# Substitutions in a minibinder against S-adenosylmethionine decarboxylase

The surface this binder covers is made mostly of β-strands, with loops at the edges, and it mixes hydrophobic side chains with histidines and aspartates. It belongs to the S-adenosylmethionine decarboxylase proenzyme from Alphaproteobacteria. The 92-residue minibinder lays its second and third helices across it.

Target sequence: MPKETPVDTREENLNPPGRPDVEPRETLEFYVEREGRRYAGVHLLVDLYGGANLNDTSHVETVLRNAAVAAGATVLSIDLHRFSPEGVSGVAILAESHISIHTWPKAGYAALDVFMCGDCNPHDSIVAFKQGFSTEDVRITEMLRGPVP

Starting binder: DEAVDAFLRSADDLRARYERQAEEATTVEEVINITRRLFRDLMALVERAAGDDEDGGVDPDFLIEAVHSVLTAIMIQFQERREDLMRRERER

Folding the sequences together gives this model.
Amino acid sequence: MPKETPVDTREENLNPPGRPDVEPRETLEFYVEREGRRYAGVHLLVDLYGGANLNDTSHVETVLRNAAVAAGATVLSIDLHRFSPEGVSGVAILAESHISIHTWPKAGYAALDVFMCGDCNPHDSIVAFKQGFSTEDVRITEMLRGPVP
Amino acid sequence: DEAVDAFLRSADDLRARYERQAEEATTVEEVINITRRLFRDLMALVERAAGDDEDGGVDPDFLIEAVHSVLTAIMIQFQERREDLMRRERER
């Protein structure tokens, strides 16, 4: 993979052709633009139905780790708690992101929150949830957070 | 319901305590550790309030939903603090 010059600035250091002289600031280049506005991050509220393996703490940890990697995030810690007689709650703390999960295994239901900013893509985590919990029935509510001036 | 109200007050007290700690934190690692402790303490609170089925404690489904909502809001807030601290370090 060829390296760009260090630093890039620019611009978008997305390296597009024809980029003008850009500003050099340490401006965040990792935002979501919608309808002419910029937002600092994307929050997905994920309702997962018909899921399997929701009471296996080690499996839930593996799924959260895979989801974070799929979205391009770096995992700093994953902490899980198992309730008796069943149910797992967990948080994954990521470098500039987080994921939380709570499961209701008998119902086959999990509630997940995925909040990501920077150059992560939280929608890419959805495939990992579907695969890890063996279901296609996933409902997503997307919220944009923090308009950036 | 008194038991539900007591649970909600306790969760709010934990939230407020850990929010103050996060505001005073000066490193990203401190905020991460505060977040991990908040999660652990919230889970312990749910366990105490739920009891077991034989004790007639608060419905665990309600407790978990309430904790999920609170935890999500706090995680976003702590993420903002971590980002602010990382930005300050980069600007040095």

All structures and outcomes here are computed from a structural model, so they are plausible but have not been measured. Each trial is compared with the parent sequence, the best design so far, and substitutions carry forward only when they improve on it.

1. What does F39N do in the binder's second helix? F39 rests against target residues D79, L80, H81, S89, G90 and V91. Predicted binding is much weaker, and the variant has no reliable placement on the target. A small, polar amide probably cannot replace the broad, nonpolar face of the ring.

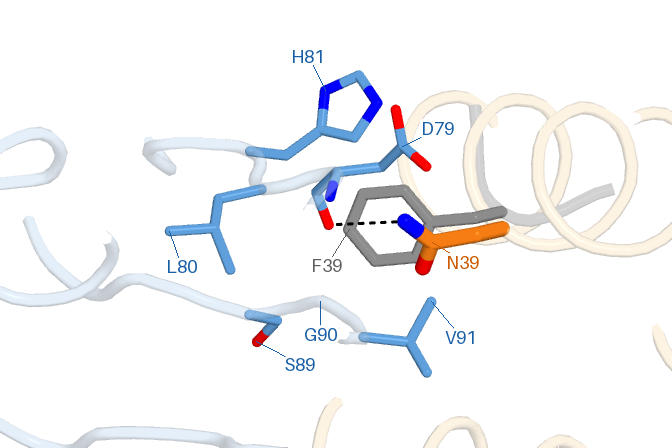
F39N beside target D79, H81 and V91, with the old side chain in gray, the new one in orange and target residues in blue. Only one of the repeated predictions is pictured each time, with dashes for its possible hydrogen bonds; the discussion ignores those that don't recur across predictions.

2. How does H68Y, in the third helix, compare? The binder's H68 packs against and hydrogen-bonds to target H102 and D113. Predicted affinity is essentially unchanged, so histidine stays. Tyrosine touches both residues and keeps the bond to D113, which suggests that the bond to H102 is dispensable.

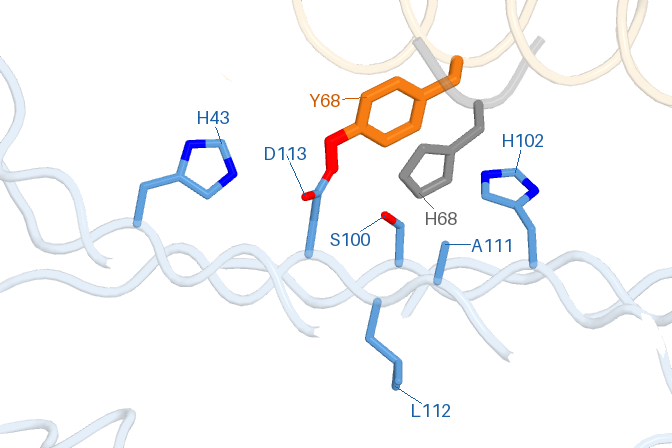
H68Y among target residues including H102 and D113.

3. What happens with R90Y, near the end of the third helix? The binder's R90 has no lasting contact with the target in the parent sequence. The variant is predicted to bind about equally well and is not kept. Tyrosine finds no steady partner either, which likely explains the indifference.

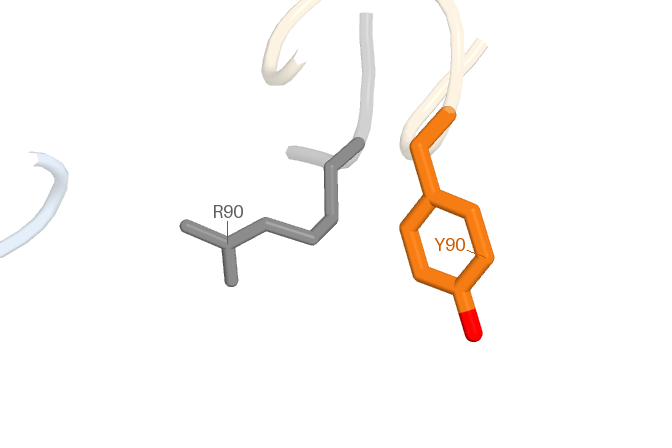
R90Y, with the old binder laid onto the new pose and no target residue close enough to draw.

4. What is the effect of R36Y in the second helix? The binder's R36 lies against target D79 and forms a salt bridge with it. The substitution is predicted to destabilize the complex severely, and no dependable bound arrangement emerges. A neutral ring cannot pair charges with the aspartate, a plausible cause of the loss.

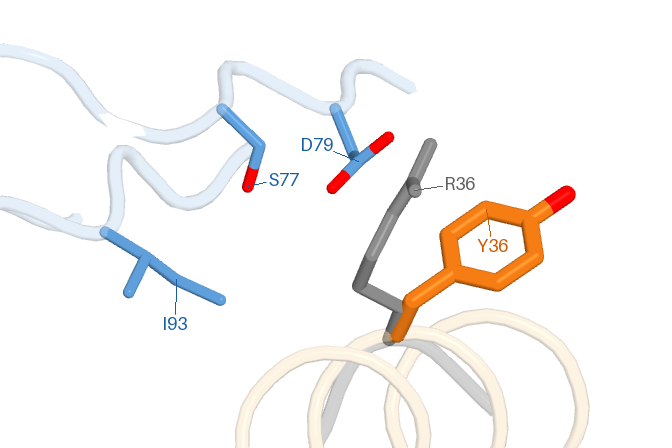
R36Y beside target S77, D79 and I93.

5. How does the binder respond to F39Y with E80Q? Its F39 covers the strand patch around target G90, while E80 has no regular partner. Predicted affinity decreases. Y39 hydrogen-bonds to target S89 and the backbone of S89 and G90 but loses packing against L80 and H81, and binder Q80 only grazes target A40. The new bonds may not repay the lost packing, though the two substitutions are not tested separately.

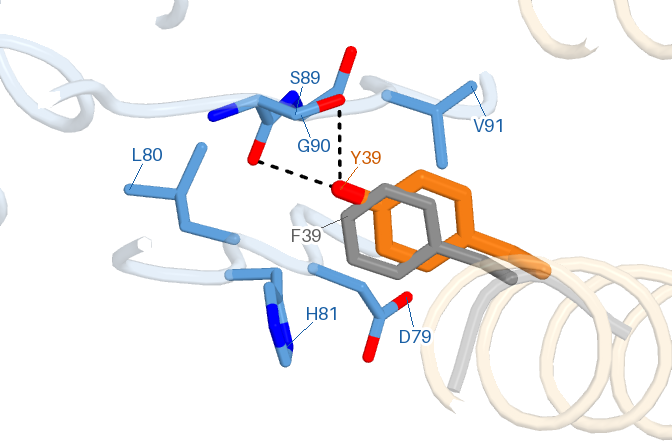
F39Y with target L80, H81, S89 and G90.

6. What comes of pairing F39E with E65Y? The binder's F39 touches target D79 and its neighbours, whereas E65 makes no consistent contact. This pair is predicted to bind far worse, leaving the binder's position uncertain. A carboxylate in a packed site beside an aspartate is the likely problem, although E65Y could contribute.

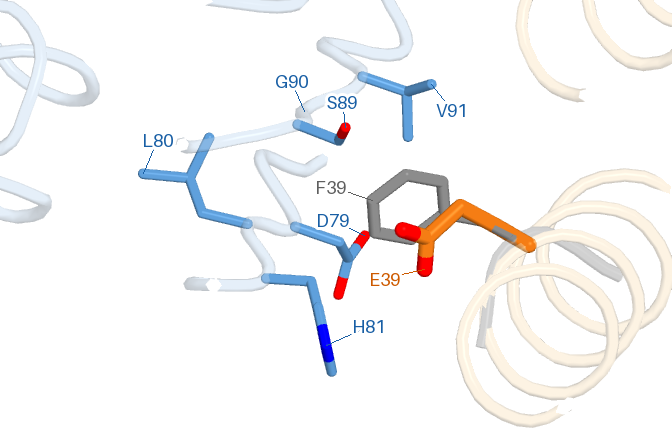
F39E near target D79, H81 and V91, with the variant laid onto the earlier design's pose.

7. Where do R36T and I64L lead? Binder R36 pairs with target D79, and I64, in the third helix, sits against target F83, H102 and W104. Together they are predicted to weaken binding greatly. T36 still touches D79, but the salt bridge passes to binder R40, and L64 loses contact with F83. Either change could be responsible, and the replacement bridge appears insufficient to compensate.

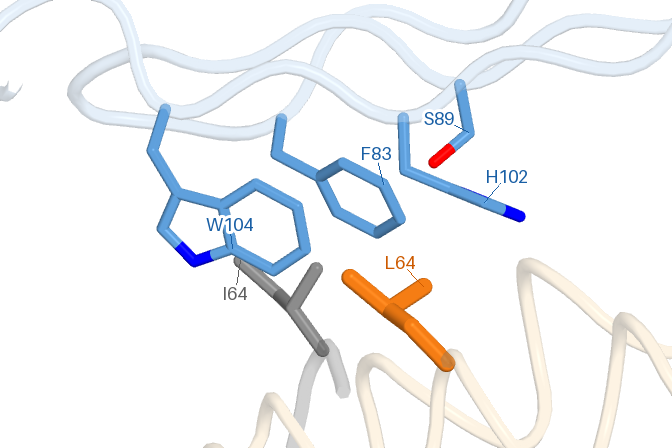
I64L beside target F83, S89, H102 and W104.

8. What if F39V puts a small hydrophobic side chain in the second helix? The binder's phenylalanine spans the patch from target D79 to V91. Predicted binding is weaker. Valine reaches only V91, and although binder V67 picks up target H102, the rest of the patch is probably left poorly filled.

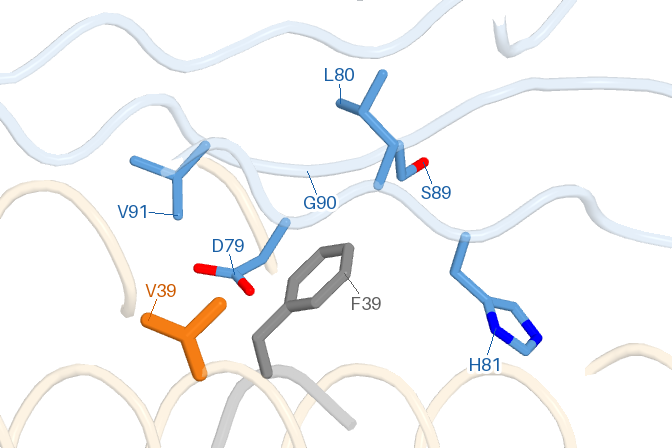
F39V with target D79, H81, G90 and V91.

9. How does F39L fare? Here leucine replaces the binder's ring over target H81, G90 and V91. Predicted affinity decreases sharply, and the model cannot place the binder with confidence. Hydrophobicity alone seems insufficient, but the contacts do not explain why leucine does worse than valine.

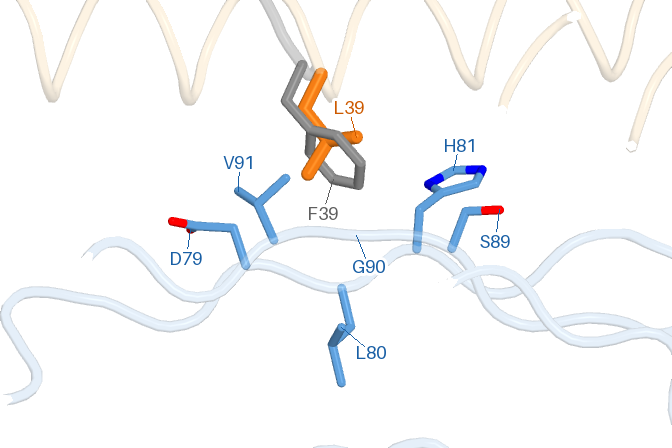
F39L near target H81, G90 and V91.

10. What do F39W and I64M do together? Binder F39 occupies the strand patch, and I64 meets target F83, H102 and W104. The combination is predicted to destabilize the complex substantially. M64 keeps all three partners, while W39 loses target L80 and H81, and binder M43 loses target S89. The larger ring may fit badly, though methionine's share is unknown.

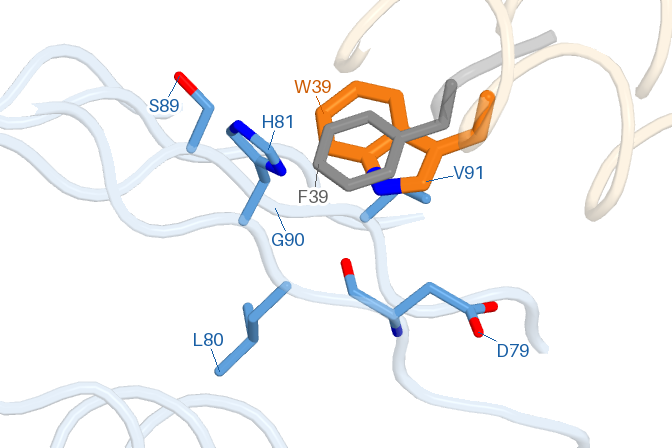
F39W beside target L80, H81, S89 and V91.

11. What about M43H combined with I64L? Binder M43, in the second helix, contacts target H81, F83 and S89, and I64 also leans on F83. The variant is predicted to bind much worse, with no trustworthy structure of the complex. Altering two hydrophobic neighbours of F83 may disrupt the packing around it, but neither substitution is isolated.

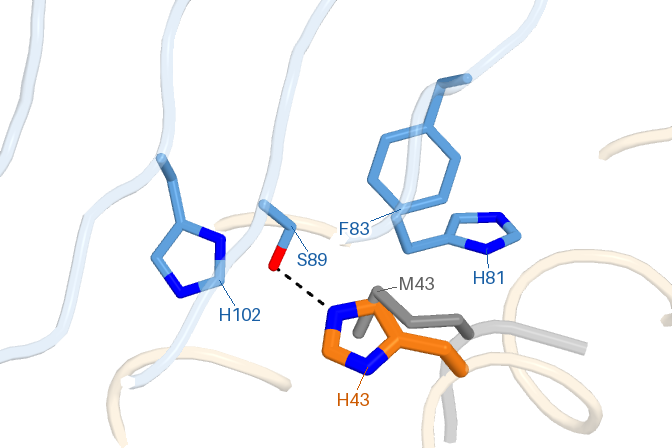
M43H with target H81, F83, S89 and H102.

12. How does F39Q affect the complex? It puts a flexible amide where the binder's ring meets target L80, G90 and V91. Predicted binding is far weaker, and no convincing placement is found. As with asparagine, a polar group seems a poor substitute for aromatic packing.

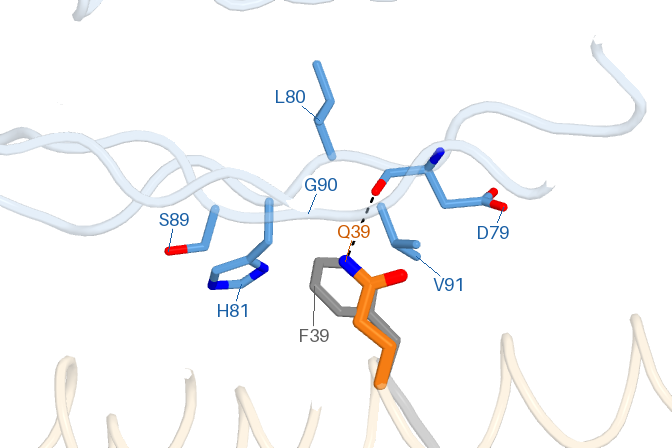
F39Q near target L80, G90 and V91.

13. What follows from F39M with E65K? Binder F39 lies across the strand patch, and E65 has no stable target contact. The pair is predicted to weaken binding. M39 touches only target G90, and K65 remains without a partner. Reduced coverage of the patch is the likelier cause, though the charge reversal may also matter.

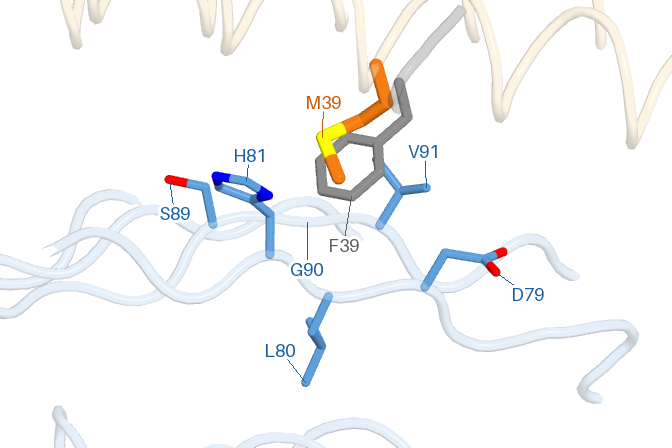
F39M beside target S89, G90 and V91.

14. What results when I32V accompanies F39V? Binder I32, in the second helix, rests on target L76 and I93, and F39 covers the patch around V91. Predicted affinity decreases. V32 retains only I93 and V39 only V91, while binder R36 gains a hydrogen bond to target S77. The outcome resembles F39V alone, so the missing ring could account for it.

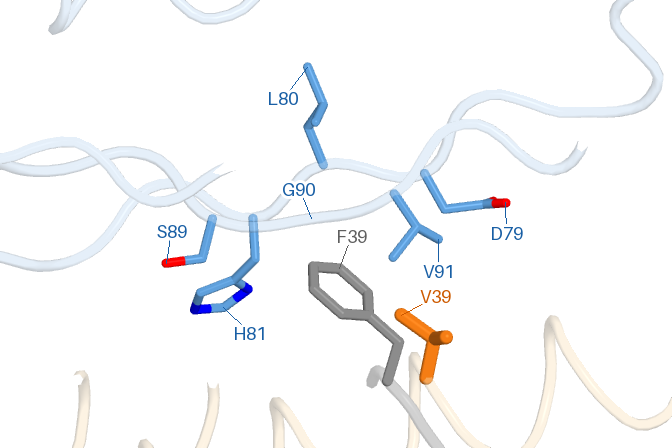
F39V with target D79, H81, S89 and V91.

15. How do E47D and Q79D play out? Binder E47 hydrogen-bonds to target H81 and touches H81 and F83. Binder Q79 bonds to the backbone of target E96 and S97 and contacts both, along with F115. Predicted binding is much stronger, and this variant becomes the parent sequence. D47 keeps just the bond to H81. The binder's new D79 retains the old packing, adds target H98, and now hydrogen-bonds to that histidine's backbone and side chain. Elsewhere, binder R36 gains a bond to target S77, and binder H68 loses its bond to target H102. A short carboxylate may suit the donors of H98 well, but the gain belongs to the pair.

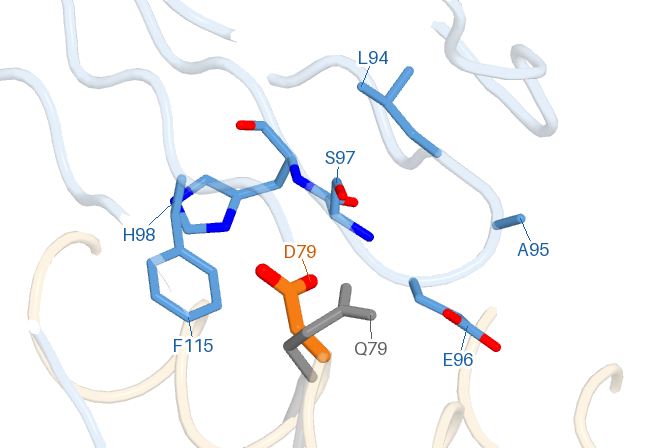
Q79D among target E96, S97, H98 and F115.

16. What does I76P do in the third helix? In the new parent sequence, binder I76 contacts target H43, F115 and R145. The substitution is predicted to strengthen binding and is kept. Proline holds those contacts and adds target H98. Binder H68 gains target A111 but loses its bond to D113, and binder M75 loses target V91. Proline often bends or disrupts a helix, so a local adjustment may seat its compact ring more snugly here.

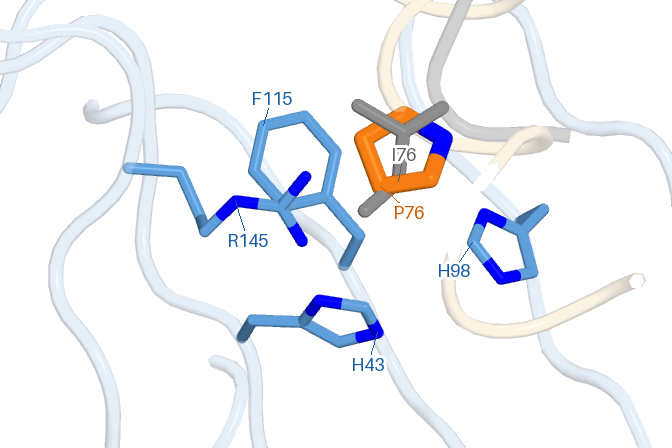
I76P beside target H43, H98, F115 and R145.

The best design carries E47D, Q79D and I76P, and is predicted to bind far better than the starting binder.

Final sequence: DEAVDAFLRSADDLRARYERQAEEATTVEEVINITRRLFRDLMALVDRAAGDDEDGGVDPDFLIEAVHSVLTAIMPQFDERREDLMRRERER

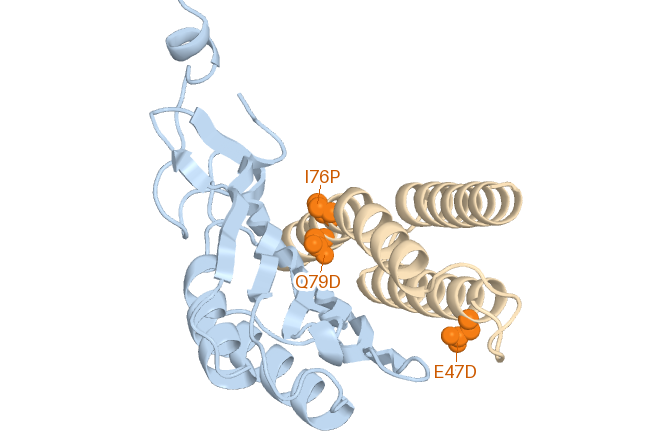
The whole final complex, with the target in pale blue, the binder in pale orange and side chains that differ from the start as orange spheres.

Along the binder's second helix, the predictions favor phenylalanine at 39, covering the target's strands around G90. Every variant that replaces it, whether with a polar, aliphatic or larger aromatic side chain, is predicted to bind worse. They also favor arginine at 36, opposite target D79. Hydrophobic M43 and I64 around target F83 appear worth keeping, although that evidence comes from paired substitutions.

Along the third helix, the predictions favor proline at 76 and aspartate at 79, both against target H98, with the aspartate tested only alongside D47 in the second helix. In the starting binder, 68 accepts histidine or tyrosine and 90 accepts arginine or tyrosine. That tolerance may not carry over, since R90 forms a salt bridge with target E29 in the final model. The changes to avoid are those that give up the ring at 39, remove the positive charge at 36 or disturb the packing around target F83.